# Docking a nanobody on an arginine-rich helical face

How does a small antibody domain hold on to a surface built largely of arginines? The target here is a MerR family DNA-binding transcriptional regulator from Pseudonocardiaceae, and the sequence may be only one domain of it. The face in question is mostly helical. R27, R63 and R67 give it positive charge, while D30 and E62 add acidic spots. Between the charges lie greasy or aromatic residues, W28, I59 and Y66, and a short loop holds G32, L33 and T35. A binder has to answer the charge without wasting the nonpolar patches.

The binder is a nanobody, a single domain that reaches its target mainly through three loops, CDR1, CDR2 and CDR3. Residues in both chains are numbered sequentially along the sequences shown.

Everything below, structures and binding effects alike, comes from computation; nothing was measured at the bench.

Target sequence: MTERETLLVGTWAAARAIGVDPKTLRRWADAGLVTPADETLGGHLRWNVTDLRMQVQRIKAERRAYRRAHD

Starting nanobody: DVQLQESGGGSVQAGGSLTLSCTASGLTDSYVPMGWYRQAPGKERELIATIRLGGTTKYKDSVQGRFIITRDNTGDNTKSTVTLQMNRLKPEDTAVYYCNTLDFETADQTWGQGTRVTVSS

A model of the two together, with the target as the first chain:
């Protein structure tokens, strides 16, 4: 695995890296839209930013495909 | 405005089954992830199952294999119905079950009023 793939960050840093509010990222995680890479024993979420970007892009693509099929 | 209405709660003996239903109305964007949460007495509300428009589901480990979430969207309709089939119920499943939606762009959440499930030994 590359160093980039093993580097985990907290929710604030992950949200900043993908350009959303930290509350938004937490709500996405709570709703199961995105999956963190790990969670500490204290309940703090750990993120791989590259993986998170891929998850968000997949959701955006699904939304666009759905809207085009129904417009 | 989006409104959610849950139904199907009730009392059942351990090992039994129940089917919960949630109808979302007033949707302006049919692509809205929906999910089920539950809150047991004295505990925090917890996510137990979600379903996305593409059909992808996710379950909390404690219900995996026993609960099945399904979704029926009507074509041009502002309504969507999500069903939670609960099998092999345990007393630990006793809770108020809530339906939820999340707007992806705004992160706004909408909650139902809840439906009570009681599982007796």
């Amino acid at each position: 695995m590359t160093e980039r793939e093993t580097l985990l960050v907290g929710t604030w840093a992950a949200a900043r890296a993908i350009g959303v509010d930290p509350k938004t990222l937490r709500r996405w995680a709570d709703a199961g839209l995105v999956t963190p890479a790990d969670e500490t024993l204290g309940g703090h979420l750990r993120w791989n930013v590259t993986d998170l970007r891929m998850q968000v892009q997949r959701i955006k693509a699904e939304r666009r495909a759905y809207r085009r099929a129904h417009d | 405005d989006v409104q959610l209405q849950e139904s199907g709660g009730g009392s059942v003996q351990a090992g039994g089954s129940l089917t919960l239903s949630c109808t979302a109305s007033g949707l302006t964007d049919s692509y809205v992830p929906m999910g089920w949460y539950r809150q047991a007495p004295g505990k925090e509300r917890e996510l137990i199952a979600t379903i996305r428009l593409g059909g992808t589901t996710k379950y909390k480990d404690s219900v995996q294999g026993r609960f099945i979430i399904t979704r029926d969207n009507t074509g041009d309709n502002t309504k969507s119905t999500v069903t939670l089939q609960m099998n092999r119920l345990k007393p630990e499943d006793t809770a108020v079950y809530y339906c939820n939606t999340l707007d992806f762009e705004t992160a706004d959440q909408t909650w139902g009023q809840g439906t009570r499930v009681t599982v007796s030994s």

The modelling does not settle on a trustworthy placement for this starting nanobody. Each edit is made on the best design so far, and a mutant replaces that design only if it is predicted to bind better.

## L53I in CDR2

Suppose there is only room for variants that improve binding. Does L53I, in the binder's CDR2, qualify?

Prediction: it doesn't; binding is about flat, and the starting design stays the best so far.

Leucine and isoleucine are both nonpolar and equal in size, differing only in where the chain branches. Neither the old nor the new residue has a reliably placed contact, so the model offers no interface on which to judge the swap.

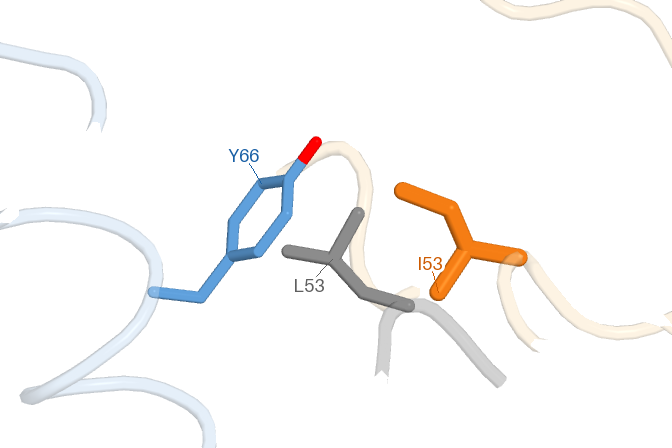
Close-up of L53I, with the old side chain in gray, the new one in orange and the target's Y66 in blue. The close-ups each come from a single predicted structure, whose polar contacts are dashed; only those that persist from model to model count as bonds in the text.

## L102A in CDR3

What is the effect of L102A, in the binder's CDR3, on its affinity for the target?

Prediction: affinity increases, and the L102A mutant becomes the best design so far.

With leucine at 102 the complex has no dependable placement. With alanine, residue 102 lightly touches A31 and L33 of the target, both nonpolar. Alanine keeps the nonpolar character but is much smaller, so less bulk at this point may suit the interface. Without a reliable "before" picture, that remains a tentative reading.

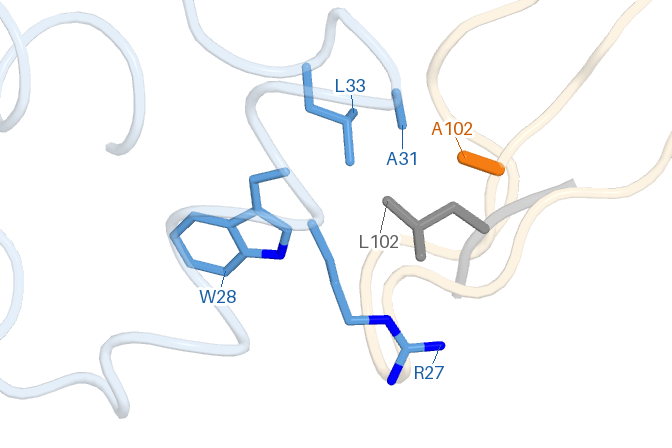
Close-up of L102A beside the target's R27, W28, A31 and L33.

## S30D in CDR1

Classify the effect of S30D, in the binder's CDR1, on interface affinity: enhancing, neutral or detrimental?

Prediction: detrimental, by a large margin. The edit is dropped.

This one is instructive because simple charge matching points the other way. The binder's S30 makes only slight contact with the target's R63, and an aspartate there would bring a negative charge near a positive one. Instead, the mutant loses its reliable placement altogether. The contacts don't say why; they show only that an acid near an arginine is no guarantee of a predicted gain.

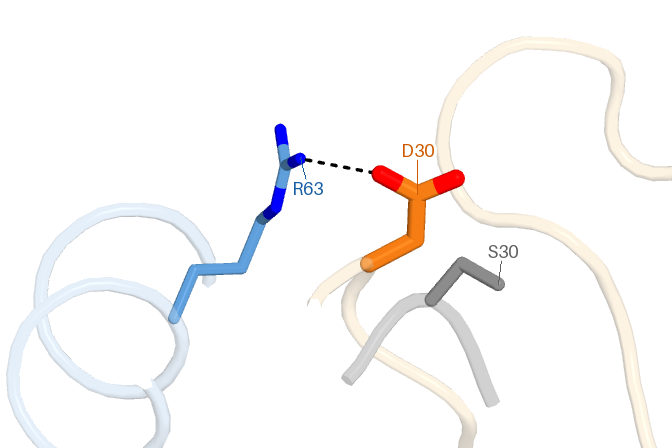
Close-up of S30D near the target's R63.

## R52H in CDR2

If we introduced R52H in the binder's CDR2, should we expect the binder to improve?

Prediction: no, expect no meaningful change. R52 stays.

In the best design so far, the binder's R52 packs against the target's E62 and forms a salt bridge with it, a natural match of opposite charges. H52 gives that up. It hydrogen-bonds to the backbone of the target's G32 and packs on L33 and I59 instead, while the binder's K58 loses its hydrogen bond to T35. The new contacts plausibly offset the lost ones.

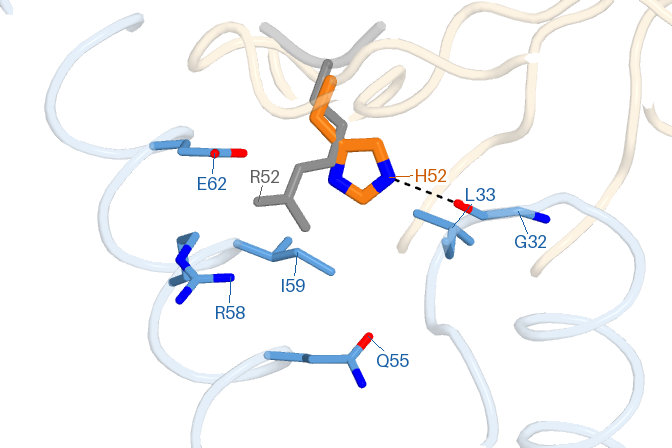
Close-up of R52H with the target's G32, L33, Q55, R58, I59 and E62.

## G54F in CDR2

Would G54F, in the binder's CDR2, earn a place among variants chosen only for better binding?

Prediction: it wouldn't; binding drops sharply. G54 is kept.

Glycine has no side chain beyond a hydrogen, and G54 makes only a slight contact with the target's E62. Phenylalanine puts a large aromatic ring in its place, and the model no longer finds a placement it can trust. The likely problem is bulk, though with no reliable pose for the mutant this can't be checked against contacts.

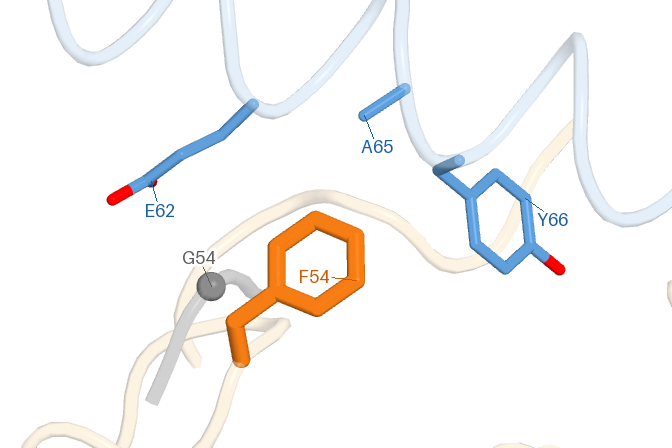
Close-up of G54F with the target's E62, A65 and Y66.

## P33L in CDR1

Evaluate the effect of P33L, in the binder's CDR1, on affinity for the target.

Prediction: affinity increases. P33L joins L102A in the best design so far.

The binder's P33 already packs against the target's L33. The new leucine keeps that contact and also packs on the neighboring G32. There are costs: the binder's V32 no longer packs on the target's L33, and Y37 loses a hydrogen bond to the backbone of the target's D30. A flexible nonpolar side chain in place of proline's ring may simply cover this loop better.

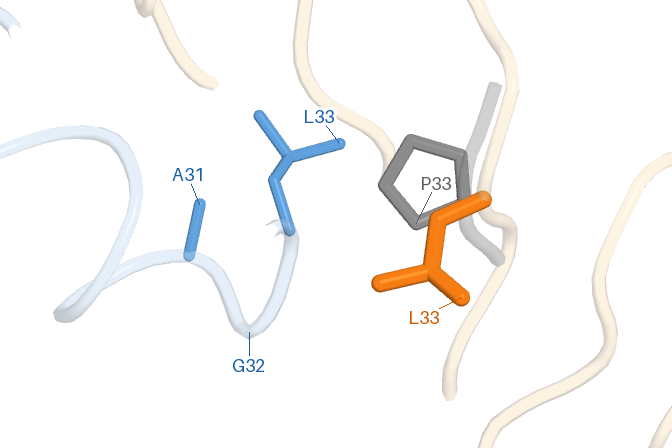
Close-up of P33L against the target's A31, G32 and L33.

## K58R in CDR2

Is K58R, in the binder's CDR2, enhancing, neutral or detrimental for interface affinity?

Prediction: neutral. K58 remains.

The binder's K58 only grazes the target's T35, whereas R58 forms a hydrogen bond with it. Both side chains are long and positively charged, so the edit is conservative. The extra hydrogen bond evidently adds little to the predicted binding, perhaps because the surrounding chemistry is otherwise so similar.

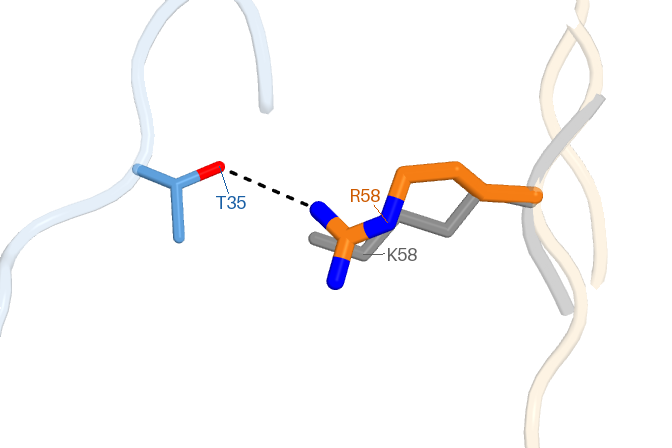
Close-up of K58R near the target's T35.

## L33K in CDR1

Should we expect a better binder if L33K is introduced in CDR1, replacing the binder's leucine with lysine?

Prediction: no, expect no meaningful change. The binder keeps L33.

Leucine packs on the target's G32 and L33. Lysine still packs on G32 but leaves the target's L33, and hydrogen-bonds to the backbone of A31 and G32. Nonpolar contact is exchanged for polar contact, and the two seem roughly to balance. This loop can apparently be met in more than one way.

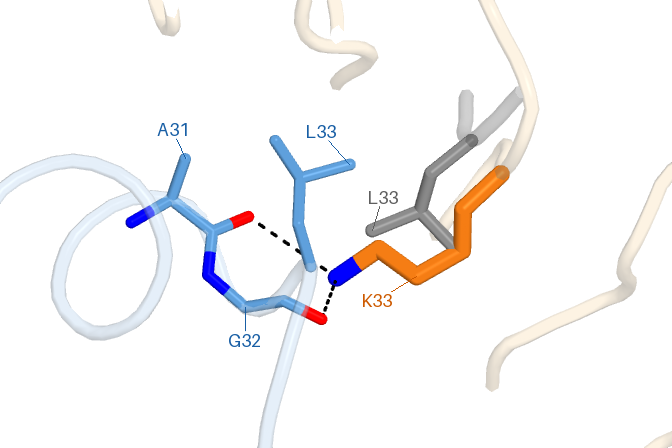
Close-up of L33K with the target's A31, G32 and L33.

## E105Q in CDR3

If only improvements are worth making, does E105Q, in the binder's CDR3, make the cut?

Prediction: it doesn't; binding goes down. E105 stays.

The binder's E105 forms a salt bridge with the target's R63. Glutamine is nearly the same size but uncharged, and it leaves only a glancing contact with that arginine. Elsewhere the binder's S30 gains a hydrogen bond to R63, and Y37 gains one to the backbone of the target's D30, yet neither rescues the prediction. Loss of the charge pairing is the likeliest reason.

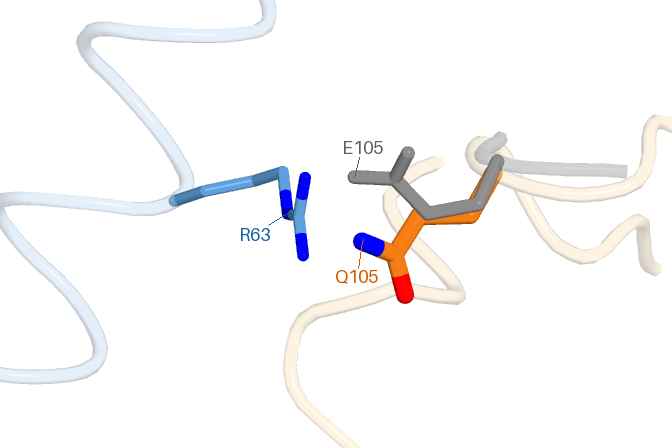
Close-up of E105Q facing the target's R63.

## D108E in CDR3

How does D108E, in the binder's CDR3, affect affinity for the target?

Prediction: no discernible effect on affinity. D108 is retained.

The binder's D108 forms a salt bridge with the target's R27. Glutamate carries the same negative charge on a longer side chain, but in the model it has no steady contact with the target. Losing a salt bridge at no predicted cost suggests that this one contributes little, or that having a negative charge nearby matters more than the direct contact.

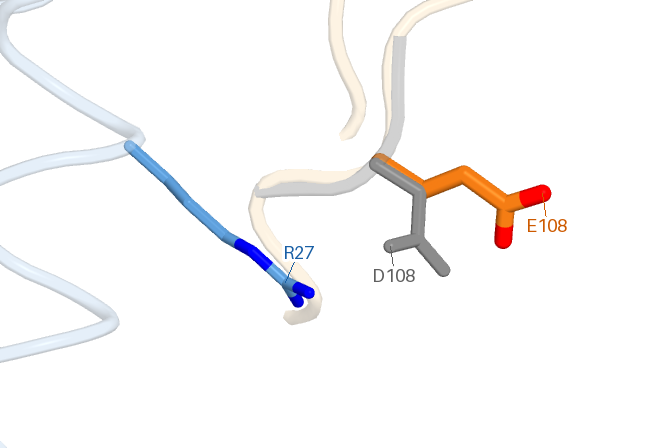
Close-up of D108E near the target's R27.

## R52L in CDR2

Back to position 52 in CDR2: would R52L be enhancing, neutral or detrimental for interface affinity?

Prediction: neutral. The best design so far keeps R52.

The salt bridge between the binder's R52 and the target's E62 disappears, but L52 packs on the target's R58, I59 and E62. Around it, the backbone of the binder's G54 and the side chain of T56 take up hydrogen bonds to E62, and the binder's K58 forms one to the target's Q55. As with R52H, other contacts probably make up for the lost charge pair.

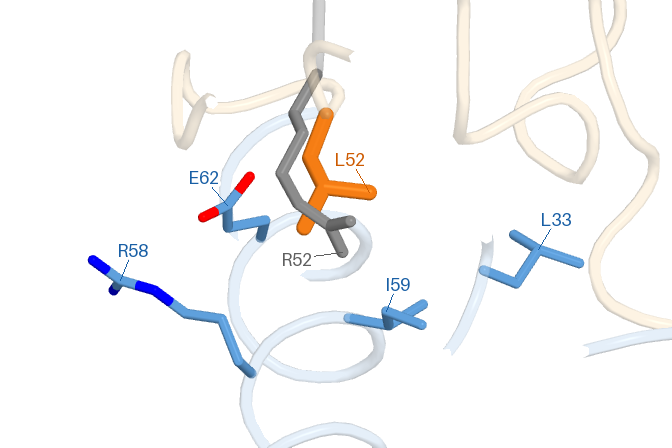
Close-up of R52L with the target's L33, R58, I59 and E62.

## V32Q in CDR1

If V32Q were introduced in the binder's CDR1, should we expect an improvement?

Prediction: no, expect a steep decline. V32 stays.

The binder's V32 packs on the target's I59 and R63. Glutamine still packs on I59, adds the target's L33 and hydrogen-bonds to E62, but it loses R63. Meanwhile the binder's R52 swaps its salt bridge with E62 for hydrogen bonds to the backbone of G32 and L33. The mutant is hardly short of contacts, so the likelier trouble is a polar side chain where a nonpolar one sat against I59.

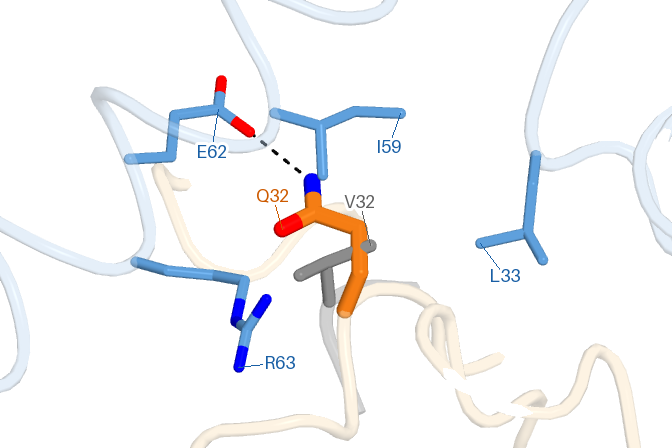
Close-up of V32Q with the target's L33, I59, E62 and R63.

## D29Y in CDR1

Taking only edits that strengthen binding, would we take D29Y, in the binder's CDR1?

Prediction: we wouldn't; binding goes down. D29 is kept.

The binder's D29 forms salt bridges with the target's R63 and R67, hydrogen-bonds to R63 through its backbone, and packs on Y66 and R67. Tyrosine keeps the packing and finds a hydrogen bond to the target's D71, but it has no negative charge to offer the arginines. That is the probable cost. The binder's R52 gains a hydrogen bond to the backbone of the target's L33, while N77 loses its backbone hydrogen bond to Y66.

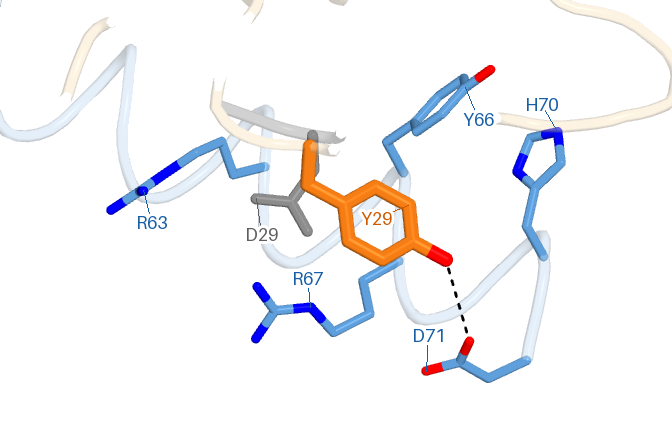
Close-up of D29Y with the target's R63, Y66, R67, H70 and D71.

## Y31V in CDR1

What does Y31V, in the binder's CDR1, do to affinity for the target?

Prediction: affinity increases. Y31V is carried forward with L102A and P33L as the best design so far.

Neither tyrosine nor valine at 31 has a steady contact with the target, so any benefit must be indirect. The one recorded change is far off in CDR3, where the backbone of the binder's A107 gains a hydrogen bond to the target's R27. Whether that accounts for the gain is unclear.

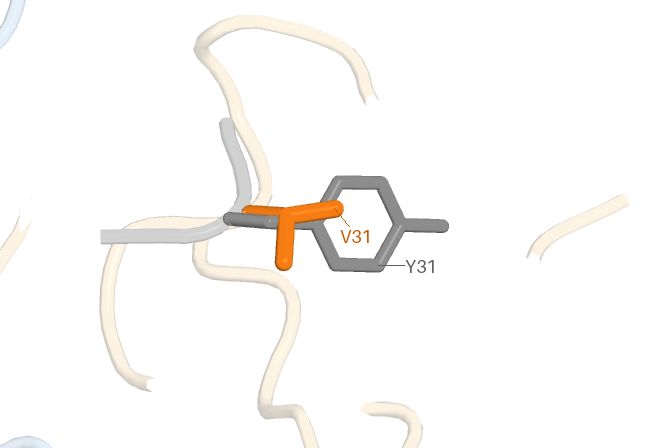
Close-up of Y31V, where no target residue is close enough to be drawn.

## L33V in CDR1

Classify L33V, in the binder's CDR1: enhancing, neutral or detrimental for interface affinity?

Prediction: detrimental. The binder's L33 stays.

Leucine packs on both G32 and L33 of the target, while valine packs only on L33. The edit preserves nonpolar character but shortens the side chain, so reduced coverage of the loop is a reasonable explanation. Lysine, a longer side chain, also held on to G32 and was predicted to be neutral.

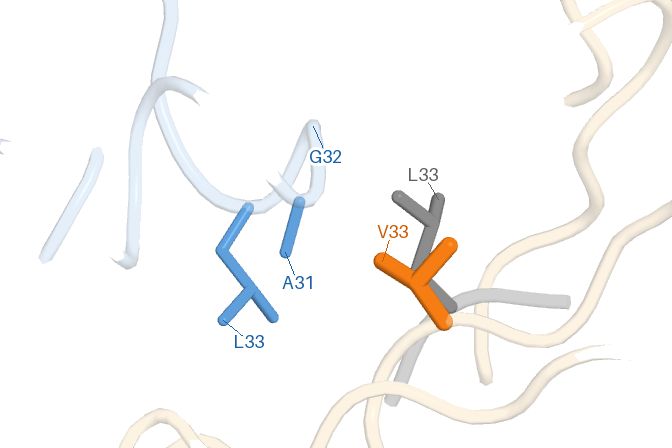
Close-up of L33V with the target's A31, G32 and L33.

## T50I in CDR2

Should T50I, in the binder's CDR2, be expected to improve the binder?

Prediction: no, expect no meaningful change. T50 remains.

Neither side chain makes steady contact with the target. Further away, the binder's N77 gains a hydrogen bond to the target's H70, while A107 loses its backbone hydrogen bond to R27. A polar side chain gives way to a nonpolar one without visible consequence, in keeping with a position outside the direct interface.

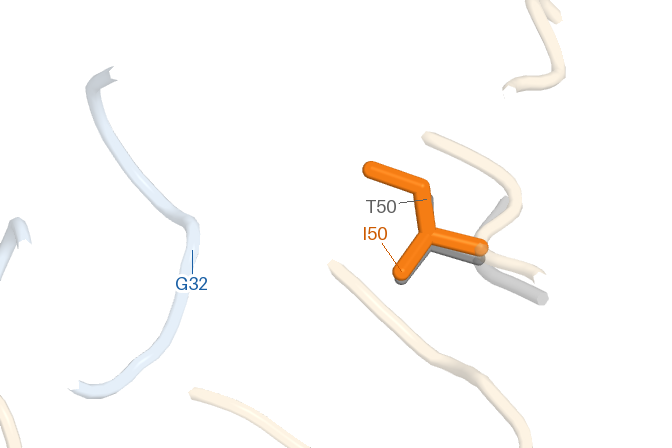
Close-up of T50I near the target's G32.

## A107V in CDR3

Does A107V, in the binder's CDR3, qualify if the only goal is tighter binding?

Prediction: it doesn't; binding goes down. A107 is kept.

The binder's A107 packs on the target's R27 and hydrogen-bonds to it through its backbone. V107 still packs on R27 and adds W28, but the hydrogen bond is gone. T50I lost the same bond without a predicted penalty, so that loss alone is a weak explanation. Valine's extra bulk may be the larger problem.

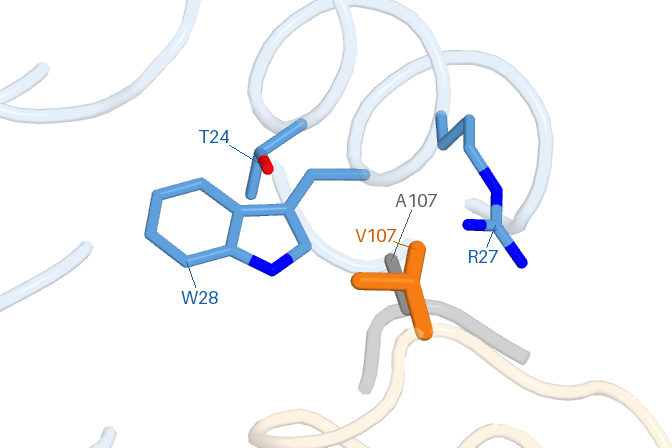
Close-up of A107V with the target's T24, R27 and W28.

## R52T in CDR2

Evaluate R52T, in the binder's CDR2: how does affinity for the target respond?

Prediction: no discernible effect on affinity. R52 stays once more.

In the current best design so far, the binder's R52 packs on the target's E62. The smaller T52 hydrogen-bonds to E62 instead, joined by a backbone hydrogen bond from the binder's G54. In CDR3, A107 loses its backbone hydrogen bond to R27. Threonine is polar but uncharged, so a positive charge at 52 looks dispensable in the model.

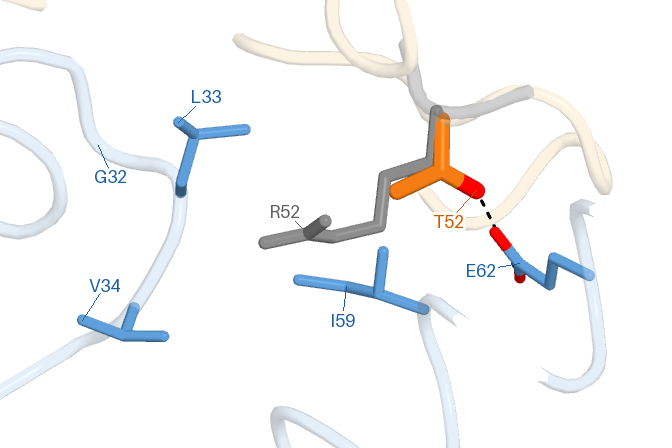
Close-up of R52T with the target's G32, L33, V34, I59 and E62.

## E105L in CDR3

Position 105 in CDR3 again: is E105L enhancing, neutral or detrimental for interface affinity?

Prediction: neutral. E105 is retained.

The binder's E105 both packs on the target's R63 and forms a salt bridge with it. Leucine loses the charge pairing but keeps the packing. Glutamine, tested earlier on a slightly different background, kept neither in full and was predicted to be worse. Nonpolar packing may therefore substitute for charge here, where an uncharged polar side chain does not.

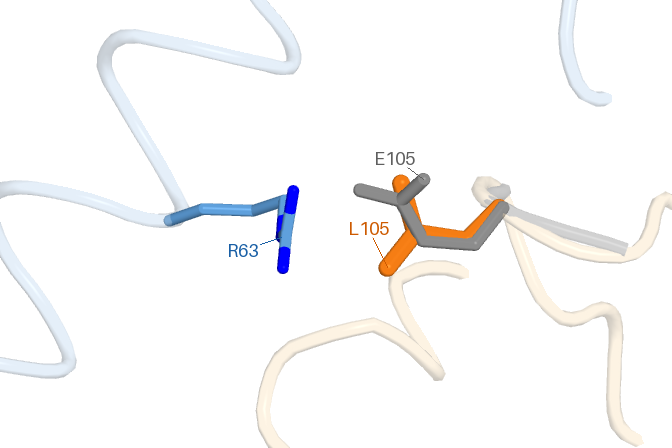
Close-up of E105L packed near the target's R63.

## The final design

The overall best design carries P33L/Y31V/L102A. It is predicted to bind far better than the starting nanobody, and its modelled placement is now a confident one.

Final nanobody: DVQLQESGGGSVQAGGSLTLSCTASGLTDSVVLMGWYRQAPGKERELIATIRLGGTTKYKDSVQGRFIITRDNTGDNTKSTVTLQMNRLKPEDTAVYYCNTADFETADQTWGQGTRVTVSS

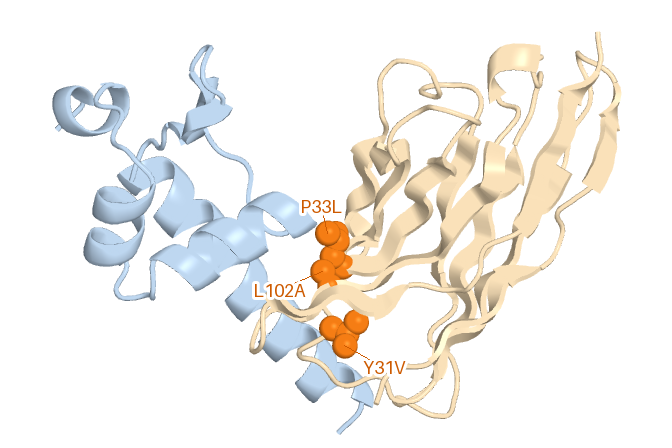
The whole final complex, with the target in pale blue, the binder in pale orange and the side chains that differ from the start as orange spheres.

## What this target wants from a binder

The predictions favor a binder that meets the arginines with acids at selected points and the nonpolar patches with side chains of the right size.

In CDR1, position 29 favors aspartate, which pairs with R63 and R67 of the target; tyrosine keeps the packing but is predicted to bind less well. Position 32 favors valine against I59 and R63, and glutamine there is best avoided. Position 33 favors a side chain that reaches both G32 and L33. Leucine does this, lysine comes out level by a more polar route, and valine falls short. Position 31 favors valine over tyrosine, for reasons the contacts leave open. Aspartate at 30 is to be avoided, despite the arginine nearby.

In CDR3, position 102 favors alanine over leucine. Position 105 needs either an acid or a nonpolar side chain that packs on R63, not glutamine. Position 107 favors small alanine over valine. At 108, aspartate pairs with R27, but glutamate is predicted to do as well without that contact. F104 also packs on W28 and I59 in the final model, though no edit tests it.

CDR2 is more forgiving. Position 52 accepts arginine, histidine, leucine or threonine with little predicted change, so its charge pairing with E62 is optional. The conservative swaps at 53 and 58, and isoleucine at 50, also look neutral, although the test at 53 had no reliable pose behind it. The exception is G54, where phenylalanine is strongly disfavored.

The broader lesson is that counting attractive contacts is not enough. Some salt bridges can go at no predicted cost, and some edits that gain hydrogen bonds still lose ground. For this target, the predictions favor keeping D29 and V32, covering the G32 and L33 loop well, and keeping bulk away from 54, 102 and 107.